# Designing a minibinder for an NlpC/P60 family protein

Target, an NlpC/P60 family protein: MHWSSAYVGMPWKDMGRERDGVDCWGLFRLPYIDLHGIELPAYADGWTSSADRAEVAAILANDSRQWPWVPVMVGDAREFDMAVFRRGGMETHVGLVIGAGAVLHAVAGHSSYVERFDRGPWKHRLAGIYRHIELVKTNAA

Starting binder: SIAERLKKLIEEHGDEVYGAVDKYLIEKGEPAILPPNMEGSADIENLPTEEEYIDSYVKYILEQPELLARIQALAAKL

All structures and binding outcomes here are computed predictions rather than measurements.

## Step 1: Glu50Ala

Problem: In the starting binder, our initial reference, Glu50 of helix 4 hydrogen-bonds to the backbone of target Gly120. What does alanine do here?

Solution: The modelled interface deteriorates, so Glu50 stays. Alanine only grazes target Arg119, and contacts gained elsewhere apparently cannot make up for the lost hydrogen bond.

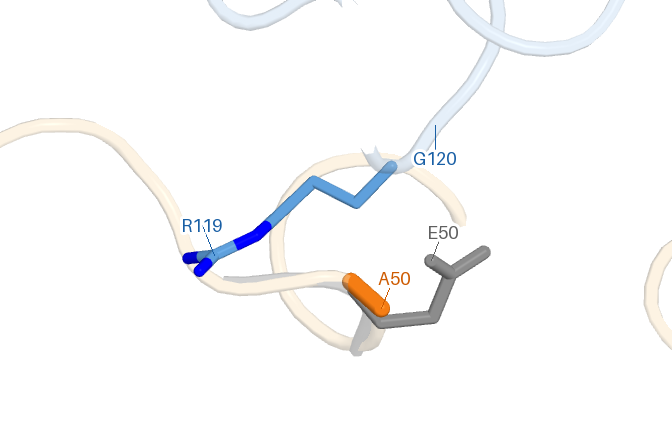
Glu50Ala, with the old side chain gray, the new one orange, and target Arg119 and Gly120 blue. Only one of the repeated predictions is pictured each time, with dashes for its possible hydrogen bonds; the discussion ignores those that don't recur across predictions.

## Step 2: Leu47Arg

Problem: The binder's loop residue Leu47 lies against target Val114, Glu115 and Arg116. How does arginine compare?

Solution: Predicted binding is about the same, and the reference stands. Arg47 rests on target Arg116 and forms backbone-mediated hydrogen bonds with Val114 and Arg119, perhaps an even trade of packing for polar contacts.

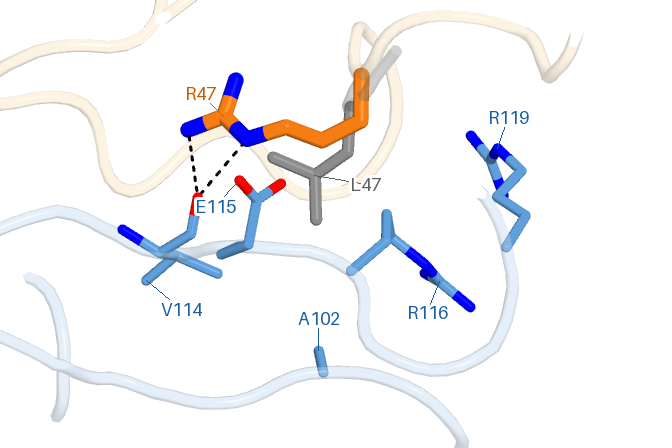
Leu47Arg beside target Val114, Glu115, Arg116 and Arg119.

## Step 3: Glu39Leu

Problem: Glu39, in binder helix 3, brushes target Tyr113. What follows from a leucine replacement?

Solution: This variant is predicted to bind worse and is dropped. Leu39 finds no lasting target partner. Exposing a hydrophobic side chain may be costly, but the contacts offer no clear explanation.

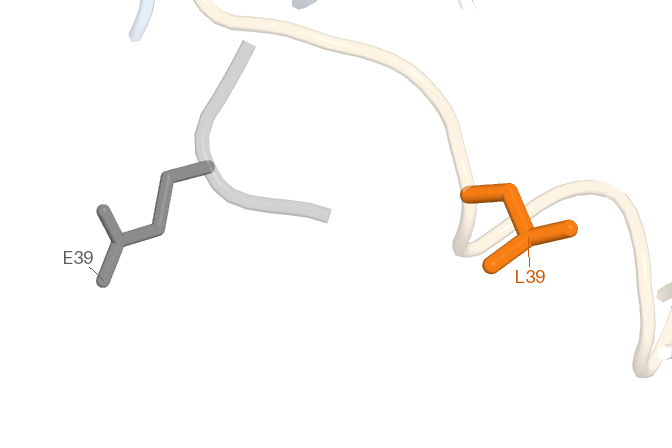
Glu39Leu, with the old binder overlaid on the new pose and no target residue close enough to draw.

## Step 4: Asp22Ala

Problem: Asp22, in binder helix 2, forms salt bridges with target Arg87 and Arg125. How does alanine fare?

Solution: The design is predicted to bind far worse, so Asp22 remains. The binder can no longer be placed reliably, suggesting that the carboxylate anchors it to these positively charged arginines.

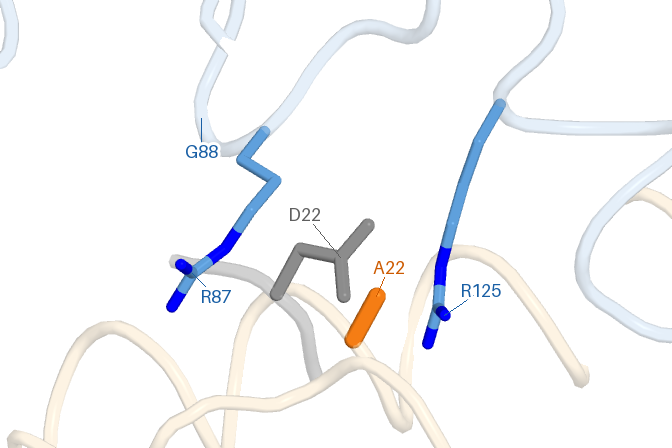
Asp22Ala with target Arg87, Gly88 and Arg125.

## Step 5: Tyr53Arg

Problem: Tyr53, in binder helix 4, hydrogen-bonds to target Glu115 and the Arg116 backbone while nestling against Arg116, Arg119, Gly120 and Pro121. What happens with arginine?

Solution: The modelled interface deteriorates sharply, and the reference keeps Tyr53. Arg53 makes only a salt bridge with target Glu115, and binder Glu50 loses its hydrogen bond. Charge pairing seems a poor substitute for the ring's broad packing.

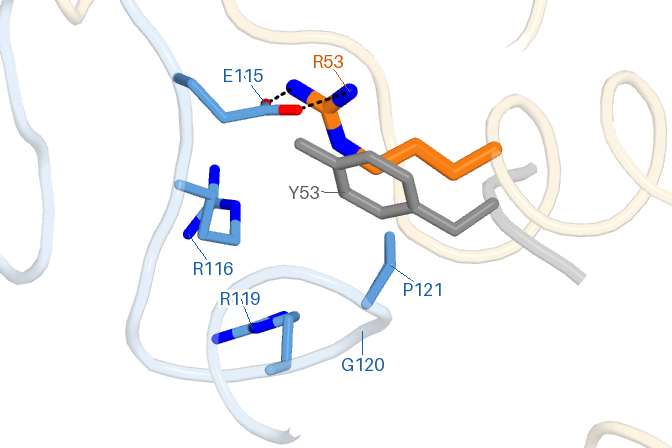
Tyr53Arg among target Glu115, Arg116, Arg119, Gly120 and Pro121.

## Step 6: Pro31Leu

Problem: Pro31, in a binder loop, skims target Arg87, Val107, Ala108 and His110. What does leucine change?

Solution: With leucine the design is predicted to bind worse, so proline stays. Leu31 does reach target Arg53 and makes a backbone hydrogen bond with Arg87, but losing proline's restraint on the loop may outweigh these gains.

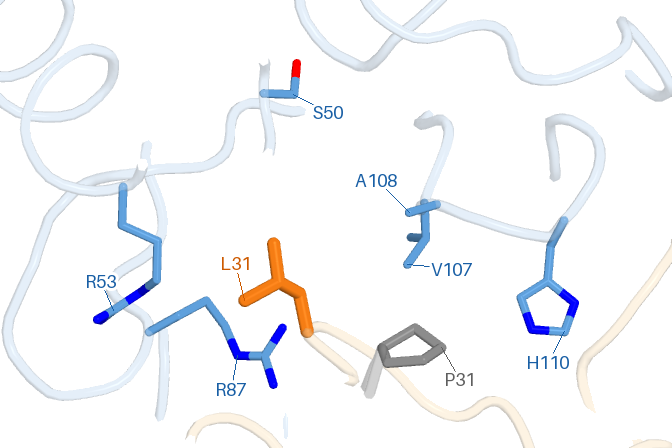
Pro31Leu near target Arg53, Arg87, Val107, Ala108 and His110.

## Step 7: Tyr18Met

Problem: Tyr18, in binder helix 2, covers target Gly120, Pro121 and His124. How does methionine perform?

Solution: It is predicted to bind far worse and is discarded. Met18 keeps target Pro121 and His124 but loses Gly120, while binder Tyr53 leaves target Arg119. Methionine's flexible chain may support this patch poorly.

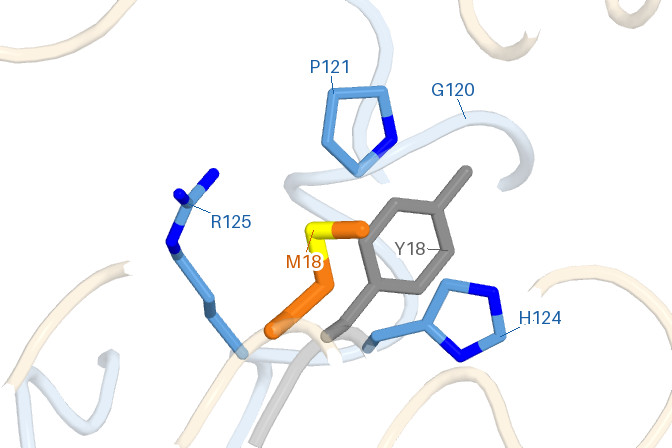
Tyr18Met facing target Gly120, Pro121, His124 and Arg125.

## Step 8: Gly14Tyr

Problem: Gly14, in binder helix 2, just reaches target His124. What is the effect of tyrosine?

Solution: The modelled interface holds about level, leaving the reference unchanged. Tyr14 leans on target His124, and other contacts appear. These gains may be offset as binder Ile44 and Tyr53 lose their packing with target Ala102 and Arg119, respectively.

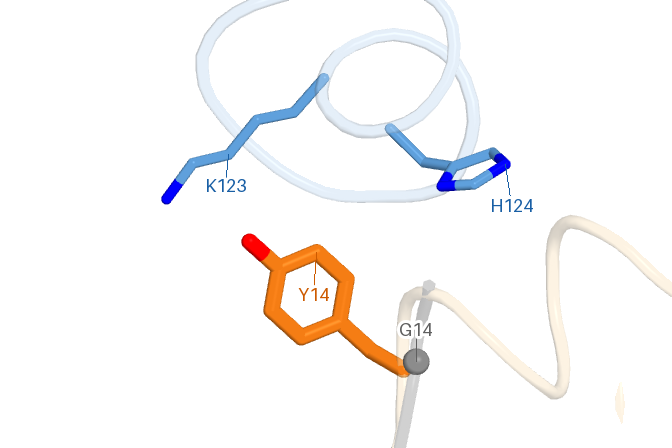
Gly14Tyr beside target Lys123 and His124.

## Step 9: Tyr18Leu

Problem: The reference still has Tyr18 against target Gly120, Pro121 and His124. How does leucine perform?

Solution: Predicted binding hardly changes, and Tyr18 is retained. Leu18 meets target Pro121 and His124 just as methionine did, so these contacts cannot explain the difference. Leucine's branched shape may fit better, or rearrangements may compensate: binder Tyr53 switches its hydrogen bond from target Glu115 to His124, and binder Lys23 and Met38 gain packing.

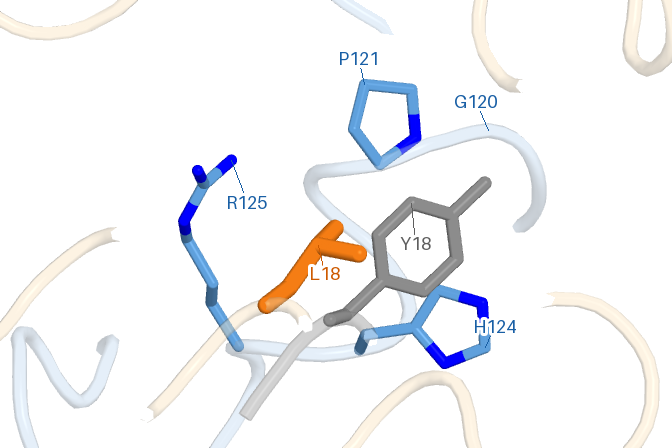
Tyr18Leu facing target Gly120, Pro121, His124 and Arg125.

## Step 10: Ala42Arg

Problem: Ala42, in binder helix 3, lightly contacts target Ser4, Ser5 and Val114. What does arginine do here?

Solution: The modelled interface improves, and this design becomes the reference. Arg42 lies against target Val8, while binder Pro48 gains a backbone hydrogen bond to target Arg116. No salt bridge appears, so arginine's reach may matter more than its charge.

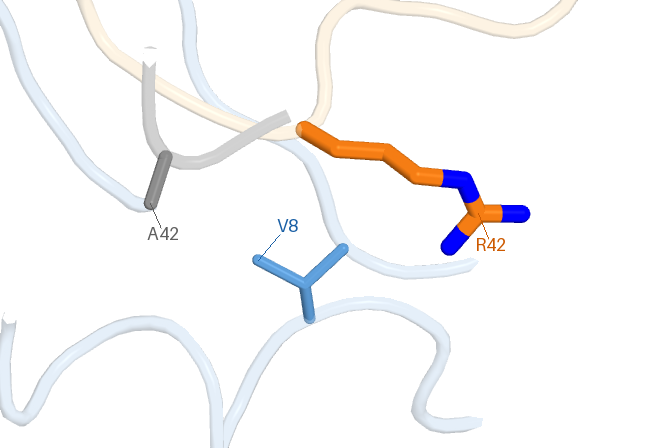
Ala42Arg near target Val8, with the old binder overlaid on the new pose.

## Step 11: Ala32Val

Problem: The binder's loop residue Ala32 sits against target Trp122. How does valine fare in the Arg42 reference?

Solution: The variant is predicted to bind far worse and is set aside. Val32 contacts target Trp122 and Arg87, but binder Asp22 loses its salt bridge to that arginine. The branched side chain may push Arg87 out of position.

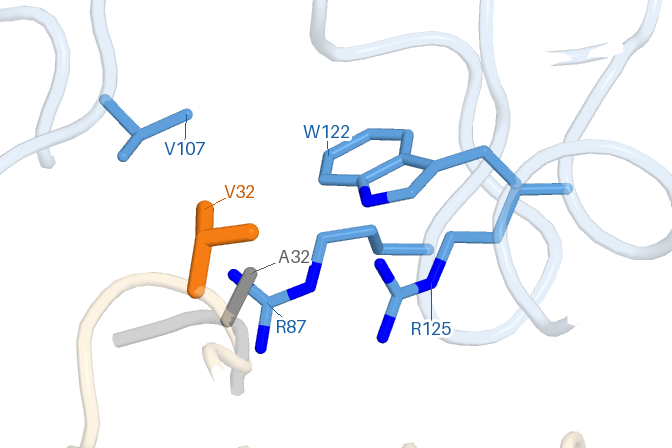
Ala32Val among target Arg87, Val107, Trp122 and Arg125.

## Step 12: Ala32Pro

Problem: What if binder Ala32, still against target Trp122, becomes proline?

Solution: This design is predicted to bind better, so Pro32 joins Arg42 in the reference. Proline fits against target Arg87, Val107 and Trp122, and binder Asp22 keeps its salt bridges, although binder Asp15 loses packing with target His124. The compact ring probably fills the space without disturbing Arg87, and may stiffen the loop.

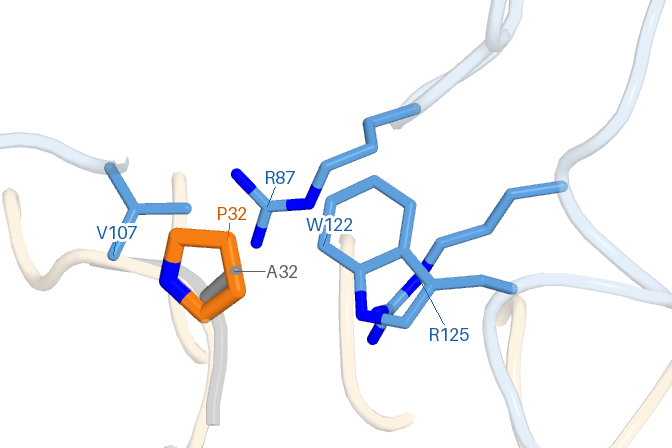
Ala32Pro among target Arg87, Val107, Trp122 and Arg125.

## Step 13: Leu25Gln

Problem: Leu25, in binder helix 2, makes glancing contact with target Arg87. How does glutamine compare?

Solution: There is little change in predicted binding, so Leu25 stays. Gln25 hydrogen-bonds to target Arg87, a bond that may be worth no more than those it replaces with water.

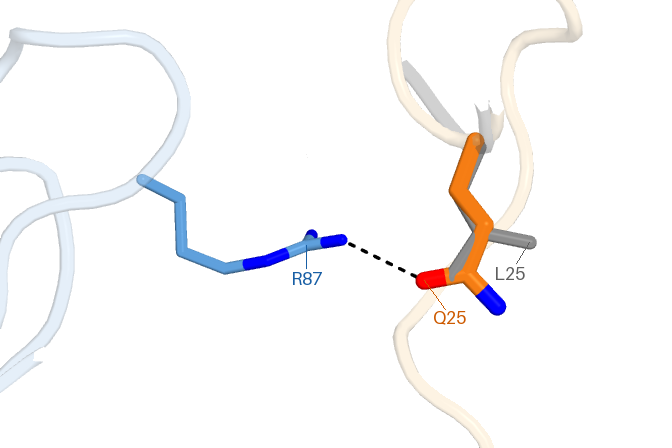
Leu25Gln beside target Arg87.

## Step 14: Pro35Asp

Problem: Pro35, in a binder loop, rests on target Tyr113 and Glu115. What follows from an aspartate replacement?

Solution: The modelled interface deteriorates, and proline is kept. Asp35 has no stable target contact, and binder Ile26, Pro31 and Leu34 lose packing even as Ile33 gains some. Removing the ring and placing negative charge near target Glu115 probably unsettles the loop.

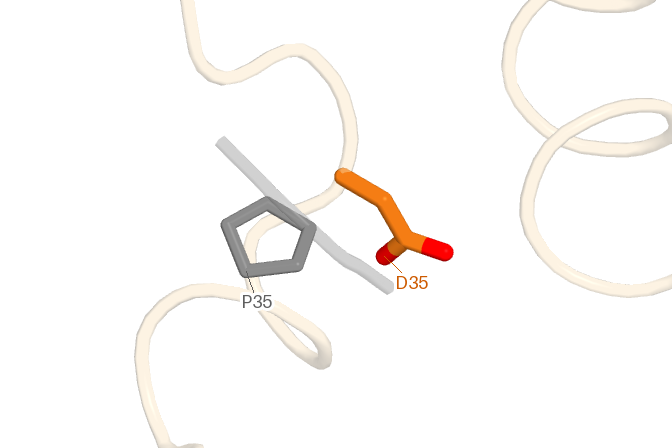
Pro35Asp, with the old binder overlaid on the new pose and no target residue close enough to draw.

## Step 15: Val17Ala

Problem: Val17, in binder helix 2, has no persistent contact with the target. What happens with alanine?

Solution: Predicted binding stays much the same, and the replacement is not adopted. Ala17 also lacks a steady target partner, which likely explains the indifference.

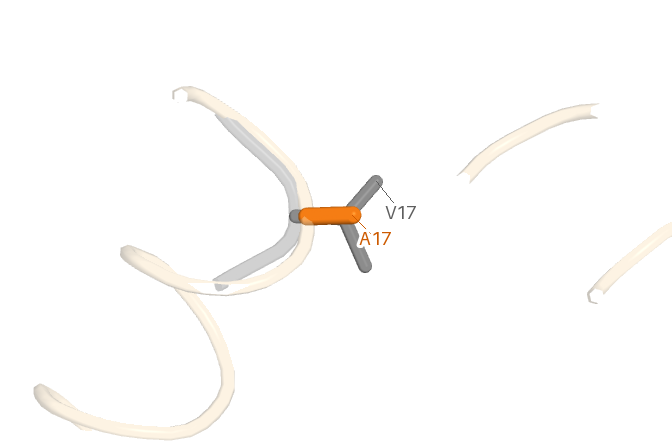
Val17Ala, with no target residue near enough to show.

## Step 16: Asp22Gln

Problem: Binder Asp22 lies against target Arg87 and forms salt bridges with it and Arg125. What does glutamine change?

Solution: The modelled interface deteriorates severely, so aspartate remains. Gln22 only hydrogen-bonds to target Arg125, the pose shifts, and binder Asp15 and Tyr18 lose contacts with target His124. Taken with the alanine result, this suggests that the site needs negative charge, beyond mere polarity.

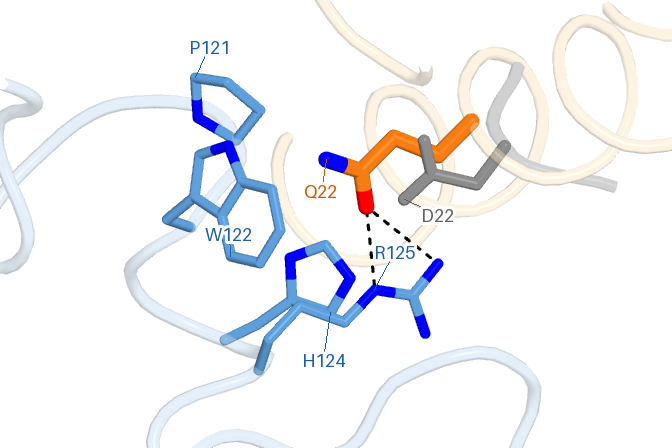
Asp22Gln near target Pro121, Trp122, His124 and Arg125, with the old binder overlaid on the new pose.

## The final design: Ala32Pro/Ala42Arg

The best design carries Ala32Pro/Ala42Arg. It is predicted to bind far better than the starting binder, and its interface is modelled with confidence.

Final binder: SIAERLKKLIEEHGDEVYGAVDKYLIEKGEPPILPPNMEGSRDIENLPTEEEYIDSYVKYILEQPELLARIQALAAKL

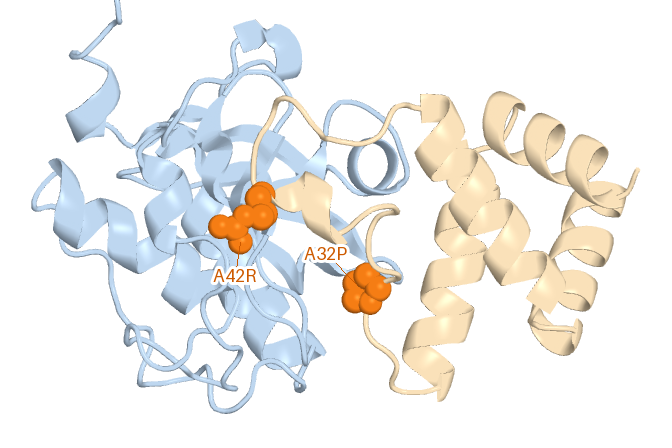
The final complex, with the target pale blue, the binder pale orange and the Ala32Pro/Ala42Arg side chains as orange spheres.

## What this target wants from a binder

The predictions favor a binder anchored by negatively charged Asp22, paired with target Arg87 and Arg125, and by aromatic Tyr53, which hydrogen-bonds to target Glu115 and covers the neighbouring surface through Pro121. Binder Glu50 supports this with a hydrogen bond to the target backbone. At binder position 18, tyrosine or leucine suits target Pro121 and His124, whereas methionine does not.

In the binder's loop, the predictions favor prolines at 31, 32 and 35, with Pro32 tucked against target Arg87, Val107 and Trp122. At binder position 42, they favor a long arginine that reaches target Val8.

The binder changes to avoid are neutralizing Asp22, trading the Tyr53 ring for charge, shortening Glu50 to alanine, removing the loop prolines, and placing valine at 32 or leucine at 39. New contacts at 14, 25 and 47 bring no clear predicted gain, so an added contact should be weighed against what the rest of the interface gives up.